# Mutations in a nanobody designed against CopZ

The target is the copper chaperone CopZ from Bacillota.

Target sequence: MEKQTFIVEGMSCNHCKNAVETAVGALPGVKTAEVDLAAKQLTVEFDASILSIARIKSAIEEQGYDVA

Starting nanobody (VHH), numbered sequentially along the chain: EVQLVESGGGLVQAGGSLRLFCAASGFTVSDYLMAWLRQAPGKRREWVAIIDDVGEIFYAKSVKDRFTISRDNAKNTVSLQMNSLKPEDTAIYFCAKRSHRGGDPRLSWGQGTQVTVSS

Backbone model:
């Protein structure tokens, strides 16, 4: 299990938080996904043997947000 | 014990409608973010509709204006009305709960219900 924090630009509302957490949380291998709107951060706890950081970034970008 | 049981799936012609139901036990649906997810064969599981704990509703672009999420607090259920169905809507549909109460940000979902849209 790895824990990674992503800086996500463009997240400004609870709908954005809810969409990102739901999209990332649905990925196979994700245990938890939590957005801190004030910090513009997403923290993901995941199984790195089955899920890559690149795939997590892809899921965030599919929601319309940039990953720093 | 938290349980989510989806039902209402089936085979429907393109352009048709289905209504899915999610029966929840062990928690009150209005206290949590609830979502419908779907997974087509060979595809990622994706969210389609969200109703949060303050009642705000959001849809994925691919289903906006065709799908409607609602909840029935008396029956402790969440529903998904699906209209103008397309073959690309064929998937297993899951009802999901966001576990924010008690500080556990984990997404849970049920076994799913199959929706098949024929052309």
């Amino acid at each position: 299990m790895e824990k990674q924090t992503f800086i996500v630009e463009g997240m400004s509302c609870n709908h954005c938080k809810n969409a990102v957490e739901t999209a990332v949380g649905a990925l196979p291998g994700v245990k938890t996904a939590e957005v801190d709107l004030a910090a513009k951060q997403l923290t993901v706890e995941f199984d790195a043997s089955i899920l890559s950081i690149a795939r997590i970034k892809s899921a965030i970008e599919e929601q319309g947000y940039d990953v720093a | 014990e938290v349980q989510l049981v989806e039902s209402g799936g089936g085979l429907v012609q393109a352009g048709g409608s289905l209504r899915l139901f999610c029966a929840a036990s062990g928690f009150t649906v209005s206290d949590y973010l609830m979502a419908w997810l779907r997974q087509a064969p060979g595809k990622r599981r994706e969210w389609v509709a969200i109703i949060d704990d303050v009642g705000e509703i959001f849809y994925a672009k691919s289903v906006k204006d065709r799908f409607t999420i609602s909840r029935d607090n008396a029956k402790n259920t969440v529903s998904l009305q699906m209209n103008s169905l397309k073959p690309e809507d064929t998937a297993i549909y899951f009802c999901a709960k966001r576990s924010h109460r008690g500080g556990d940000p984990r997404l849970s979902w049920g076994q799913g219900t199959q929706v098949t849209v024929s052309s």

All structures and binding outcomes here are computed by a structure prediction model, and none is measured experimentally.

1. D to S at position 104, in the binder's CDR3, is predicted to be neutral relative to the starting design. D104 has no consistent partner on the target, whereas the serine rests against target T32. Other contacts shift in both directions: binder R98, for example, gains a hydrogen bond to target N18 and loses one to the backbone of target A33. The starting design remains the template, meaning the best design so far, on which each mutant is built and against which it is judged.

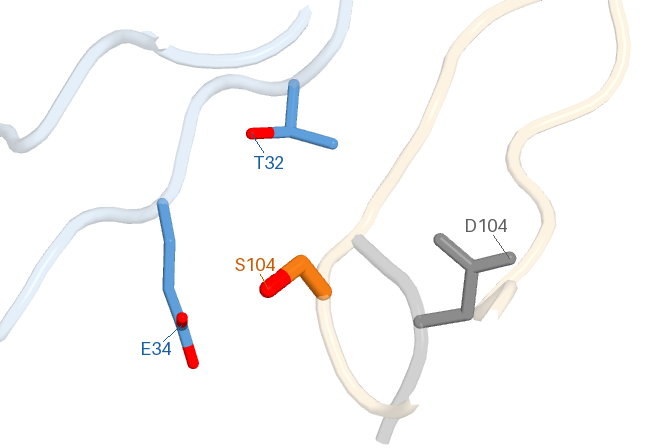
D to S at position 104 near target T32 and E34, with the old side chain in gray, the new one in orange and target residues in blue. These views use one predicted model apiece and draw its polar contacts as dashes; some don't hold up in repeat predictions, and the text doesn't count them.

2. I to Q at position 57 (CDR2), together with H to K at position 100 (CDR3), ranks worse. In the template, I57 makes no lasting contact, while H100 hydrogen-bonds to target E21. A lysine could in principle pair with that glutamate, but the mutant cannot be placed reliably on the target, so its contacts are unknown. Neither mutation can be blamed alone, and both are dropped.

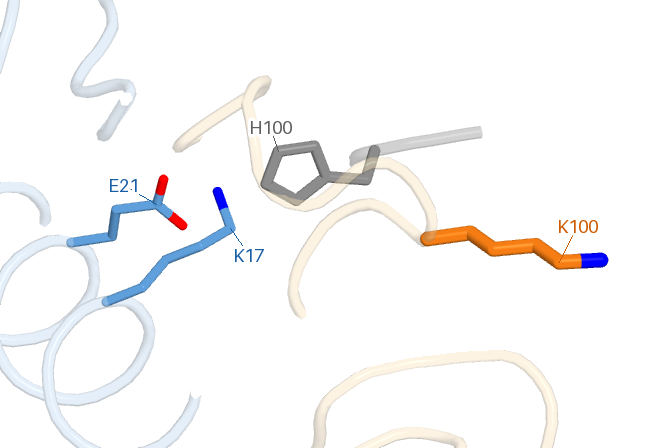
H to K at position 100, with target K17 and E21.

3. I to Y at position 50, in CDR2, is computed to be strongly unfavorable. The isoleucine lies against T22 in a target helix. No dependable arrangement of the complex emerges with tyrosine. A plausible reading is that the large aromatic ring does not fit the space that isoleucine fills between the nanobody and the helix.

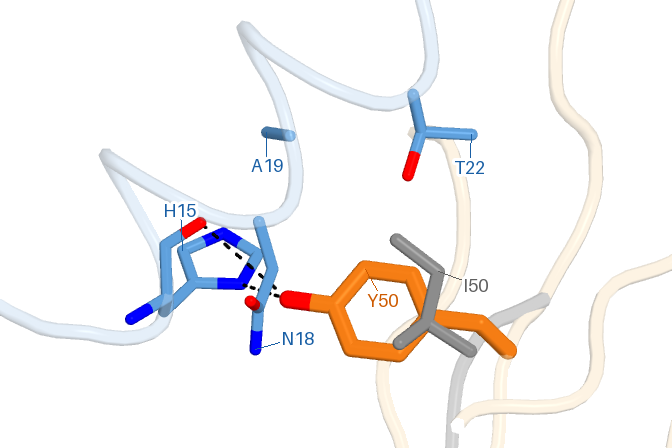
I to Y at position 50, with target H15, N18, A19 and T22.

4. D to K at position 104 ranks better, and this mutant becomes the template. Unlike the aspartate, the lysine lies against target T32, although it also comes near the like charge of target K3. Elsewhere, binder R44, W47 and R98 gain hydrogen bonds to target S58, the A19 backbone and N18, respectively, while the losses include the bond from binder D52 to target N18. Serine also reaches T32 without benefit, so the lysine's length or positive charge may be what matters.

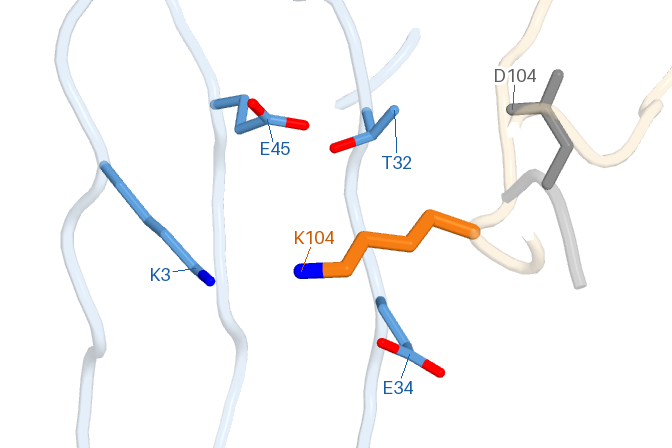
D to K at position 104, with target K3, T32, E34 and E45.

5. R to E at position 98, in CDR3, is predicted to be highly deleterious. The arginine forms a salt bridge with target E21 and a hydrogen bond with target N18, about one helical turn apart. The mutant's position on the target is uncertain. Reversing the charge probably replaces the attraction to E21 with repulsion between two carboxylates, and it removes a hydrogen-bond donor as well.

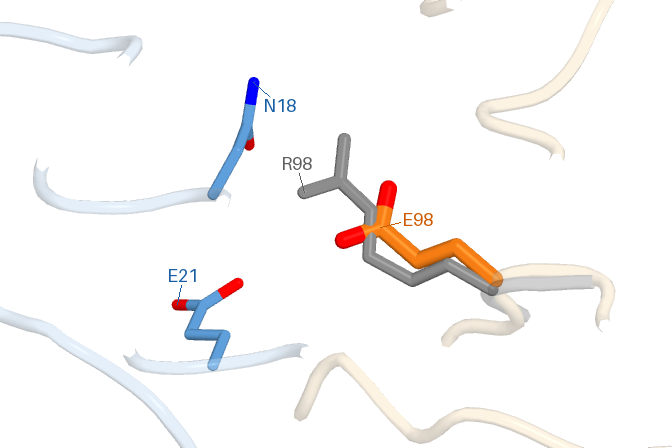
R to E at position 98, overlaid on the template's pose, with target N18 and E21.

6. With P to Y at position 105, in CDR3, the design ranks far worse. The proline nestles against target E21, A33 and E34, and its backbone hydrogen-bonds to that of A33 in a target strand. The tyrosine mutant yields no trustworthy complex. Proline restricts the backbone and may hold the loop in shape for this pairing, which a bulkier, less constrained residue could disturb.

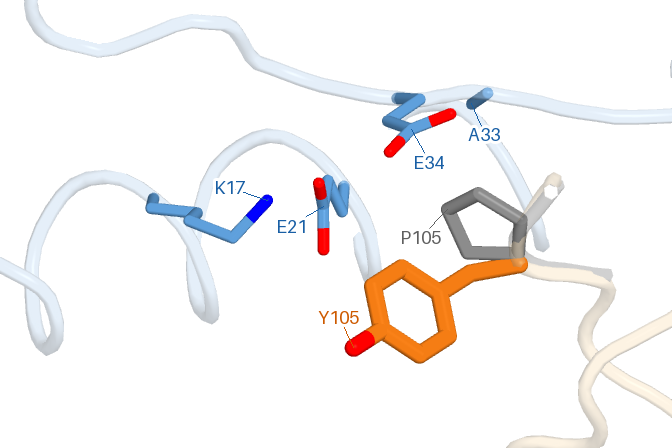
P to Y at position 105, with target K17, E21, A33 and E34.

7. Combining P to M at position 105 with L to N at position 107 is computed to be very unfavorable. In the template, P105 meets the target strand, while L107, also in CDR3, covers target T22, G25 and A26 on the helix. How the mutant would sit is unresolved. Methionine lacks proline's rigidity, and asparagine puts a polar amide on a largely nonpolar patch, so either or both could be responsible.

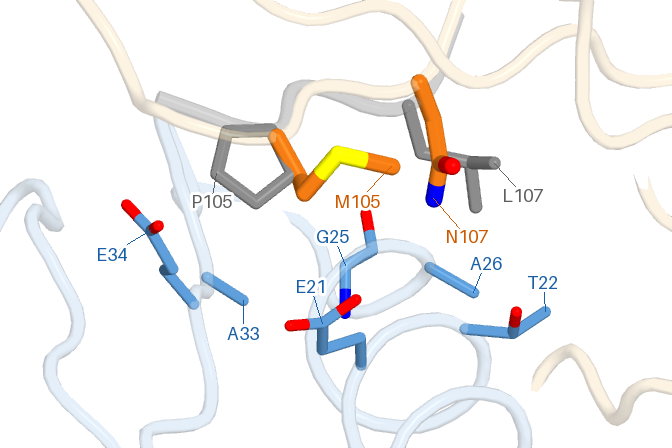
P to M at position 105 and L to N at position 107, with target E21, T22, G25, A26, A33 and E34.

8. A to Y at position 35, in CDR1, ranks much worse. The alanine only grazes target T22, and with tyrosine the binder finds no well-defined placement. A light contact does not necessarily mean that there is room to spare. The small side chain may be what lets the target helix approach so closely.

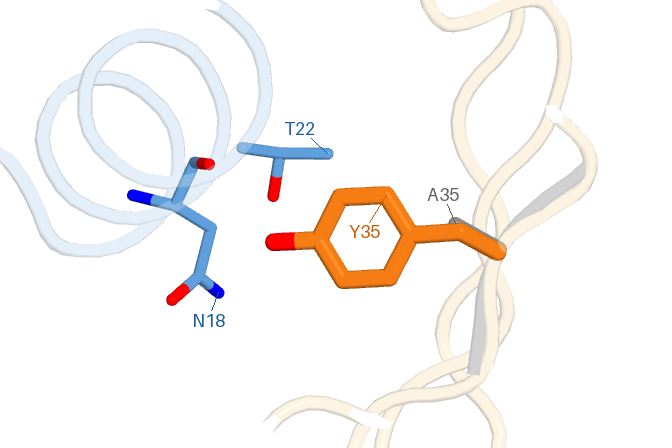
A to Y at position 35, overlaid on the template's pose, with target N18 and T22.

9. R to D at position 101, in CDR3, is predicted to be beneficial. The arginine sits close to K31 on the target strand, bringing two positive charges together. The aspartate forms a salt bridge with that same lysine, so the gain could come from relieving repulsion, adding attraction or both. D101 joins K104 in the template.

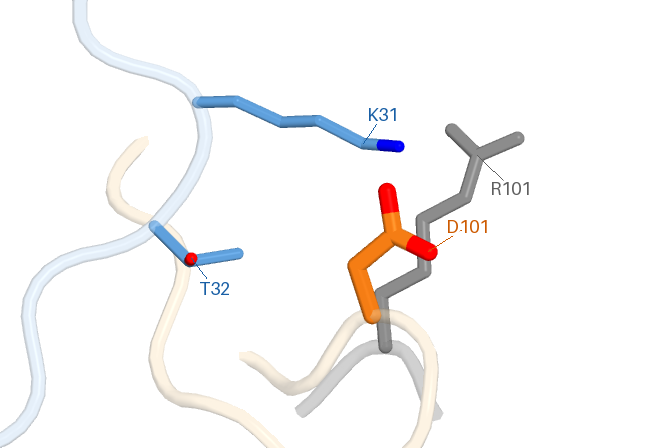
R to D at position 101, with target K31 and T32.

10. V to E at position 54 plus F to S at position 58, both in CDR2, is computed to be favorable, and both mutations are carried forward. Position 54 has no regular target contact before or after. F58 leans on target H15, which the smaller serine only brushes. Nearby, binder I50 gains contact with target N18 and binder D52 gains hydrogen bonds to target N14 and N18, while binder L37 loses contact with target A26. CDR2 may settle better against the start of the helix, but this mutant does not separate the two mutations.

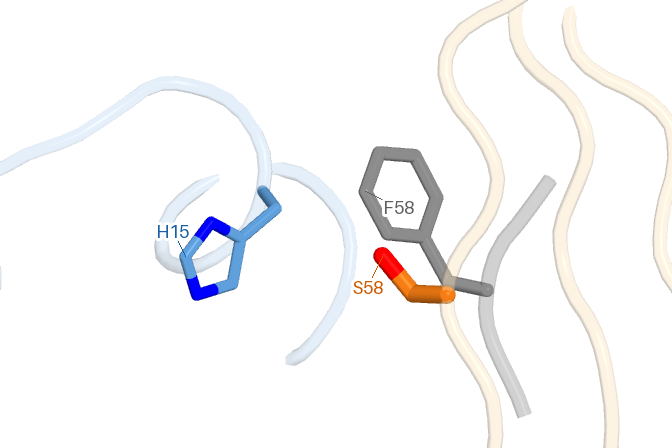
F to S at position 58, with target H15.

11. A mutant with I to L at position 50 and S to D at position 58 ranks worse. Isoleucine touches both target N18 and T22, whereas leucine keeps only N18. The aspartate, like the serine, scarcely reaches target H15, and binder L37 regains contact with target A26. Leucine's different branching may fit the helix less well, though a cost from the new charge at position 58 cannot be excluded.

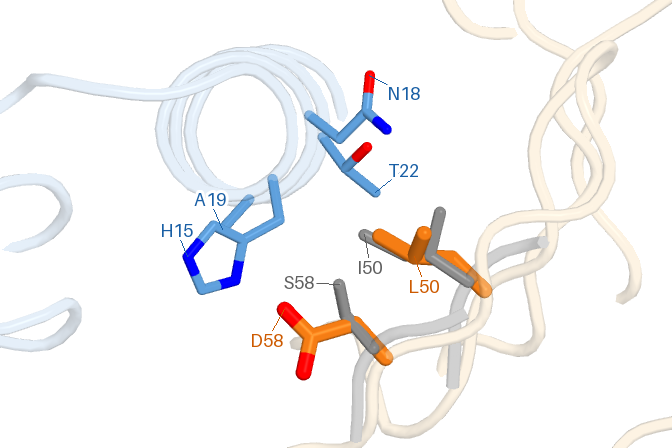
I to L at position 50 and S to D at position 58, with target H15, N18, A19 and T22.

12. A to V at position 35, paired with L to T at position 107, is predicted to be strongly deleterious. Both original residues border target T22, A35 marginally and L107 as part of its contact with target T22, G25 and A26. The modelled complex is too uncertain to show new contacts. Valine might crowd the helix, and the shorter, more polar threonine might leave it uncovered, but their effects cannot be told apart.

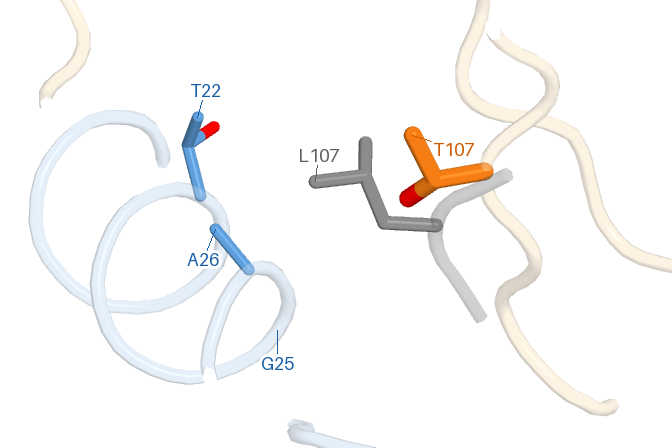
L to T at position 107, with target T22, G25 and A26.

13. E to V at position 54, which restores the starting residue, ranks about the same. Neither side chain engages the target consistently, although binder S58 picks up a hydrogen bond to target H15. This reversion suggests that the gain in mutant 10 comes mainly from F to S at position 58. The template keeps E54.

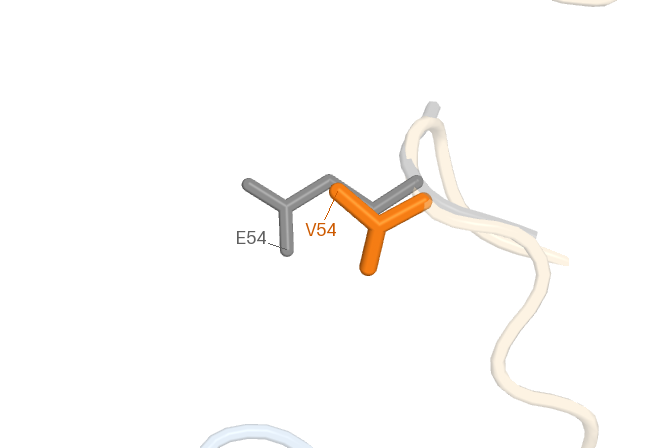
E to V at position 54, with no target residue near enough to be drawn.

14. D to L at position 101 is predicted to be neutral. The salt bridge with target K31 disappears, and the leucine instead lies along target K31 and T32. Nonpolar contact may make up for the lost charge pair, or the main benefit in mutant 9 may be the removal of arginine from beside a lysine. D101 stays in the template.

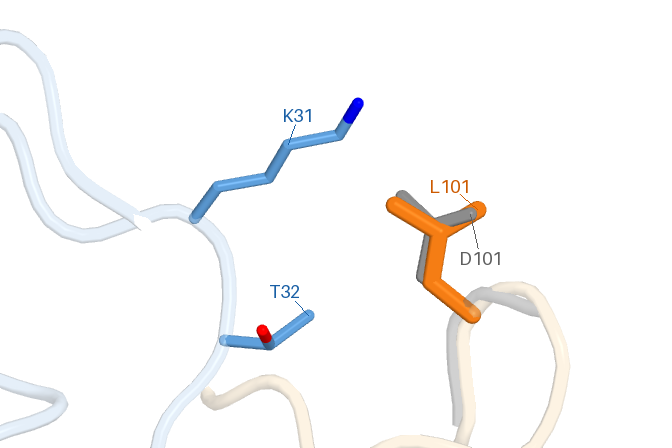
D to L at position 101, with target K31 and T32.

15. K to F at position 104 ranks far worse. In the current template, the lysine both touches target T32 and forms a salt bridge with target E34. Phenylalanine keeps only the T32 contact. Binder D101 also loses its salt bridge to target K31, and binder P105 its contact with target E21. Since uncharged serine is tolerated in place of the starting aspartate, the size of this drop may reflect a ring that disturbs the loop as well as the lost charge.

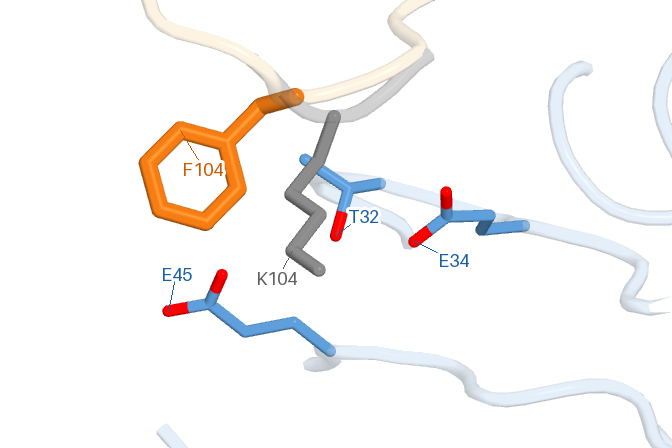
K to F at position 104, with target T32, E34 and E45.

16. I to S at position 50 is computed to be highly unfavorable. The isoleucine spans target N18 and T22, on successive turns of the helix, and the serine mutant has no reliable docking geometry. Serine is probably too small and polar to fill this space. Together with the tyrosine mutant, this points to a narrow tolerance for size.

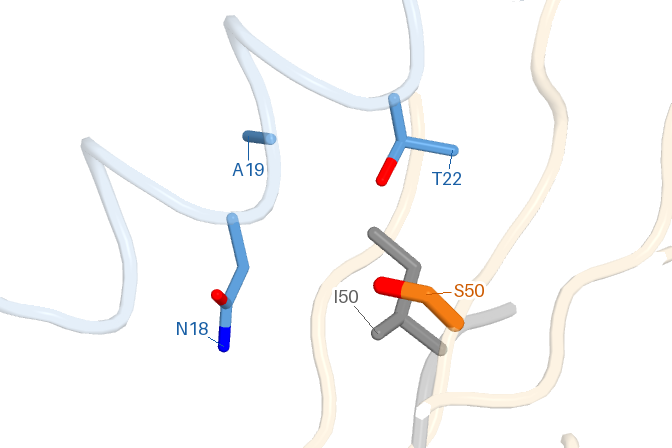
I to S at position 50, with target N18, A19 and T22.

17. L to Y at position 107 is predicted to be severely deleterious. Tyrosine retains the leucine's contacts with target T22 and G25, reaches target E21 and adds a hydrogen bond to T22, but no longer touches target A26. Binder R45 loses its hydrogen bond to the A26 backbone, binder D101 its salt bridge to target K31, and binder P105 its contact with E21. The larger ring seems to make its new contacts at the expense of the surrounding fit.

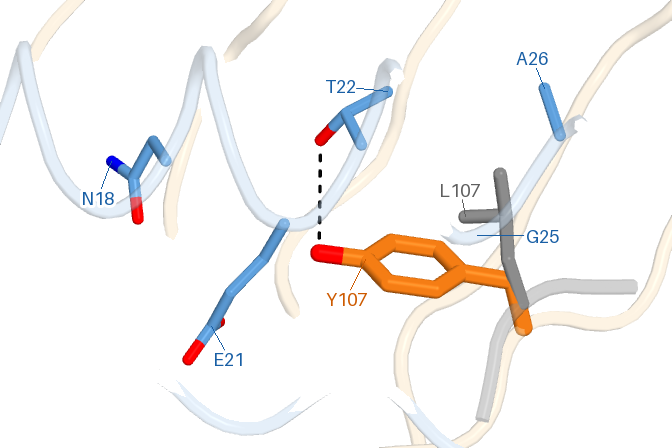
L to Y at position 107, with target N18, E21, T22, G25 and A26.

18. I to V at position 50 ranks far worse. Valine keeps the contact with target T22 but loses target N18, the reverse of leucine, while binder L37 gains contact with target A26. Reaching both N18 and T22 may require isoleucine's particular shape. Even so, the contacts only partly explain so large an effect from the loss of a single carbon.

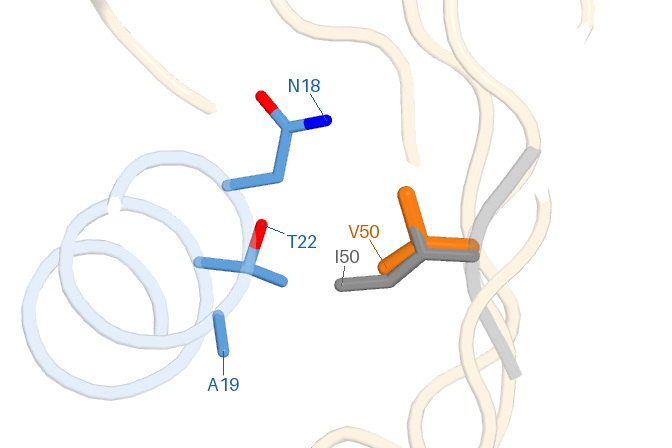
I to V at position 50, with target N18, A19 and T22.

The best design overall is mutant 10, which ranks far better than the start and has a confidently predicted interface. It carries V to E at position 54, F to S at position 58, R to D at position 101 and D to K at position 104.

Final sequence: EVQLVESGGGLVQAGGSLRLFCAASGFTVSDYLMAWLRQAPGKRREWVAIIDDEGEISYAKSVKDRFTISRDNAKNTVSLQMNSLKPEDTAIYFCAKRSHDGGKPRLSWGQGTQVTVSS

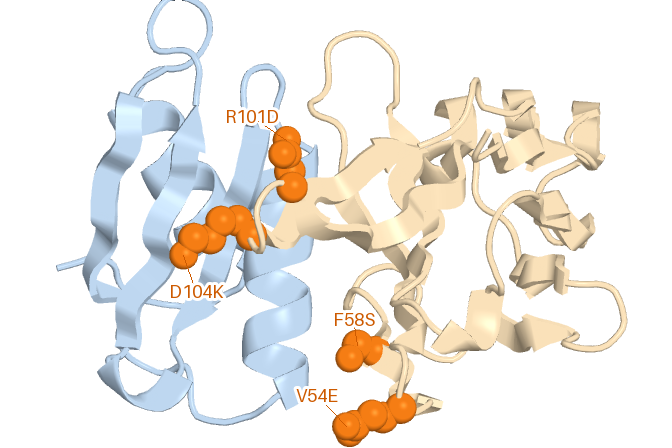
The whole final complex, with the target in pale blue, the binder in pale orange and the side chains that differ from the start as orange spheres.

Against CopZ, the predictions favor closely fitted nonpolar side chains along the target helix from N18 to A26. Isoleucine at binder position 50 spans target N18 and T22, and leucine at 107 covers target T22, G25 and A26. Every mutant that replaces either ranks worse, alone or in combination. A small alanine is preferred at binder position 35, and tyrosine is strongly disfavored at all three sites.

Around this core, the predictions favor matched charges: binder R98 for target E21, and binder K104 for target E34. Binder position 101 accepts aspartate or leucine beside target K31, where arginine is less suitable. Proline is preferred at binder position 105, where the backbone pairs with target A33, and serine appears preferable to phenylalanine at binder position 58. Position 54 makes little difference between valine and glutamate. Binder L33, R44, R45, W47, D52, E56, R106 and W109 also contact the target in the final model, but their preferences are untested. The changes to avoid, by these predictions, are resizing the nonpolar core, putting an acid opposite target E21, and placing aromatic rings at binder positions 104 or 105.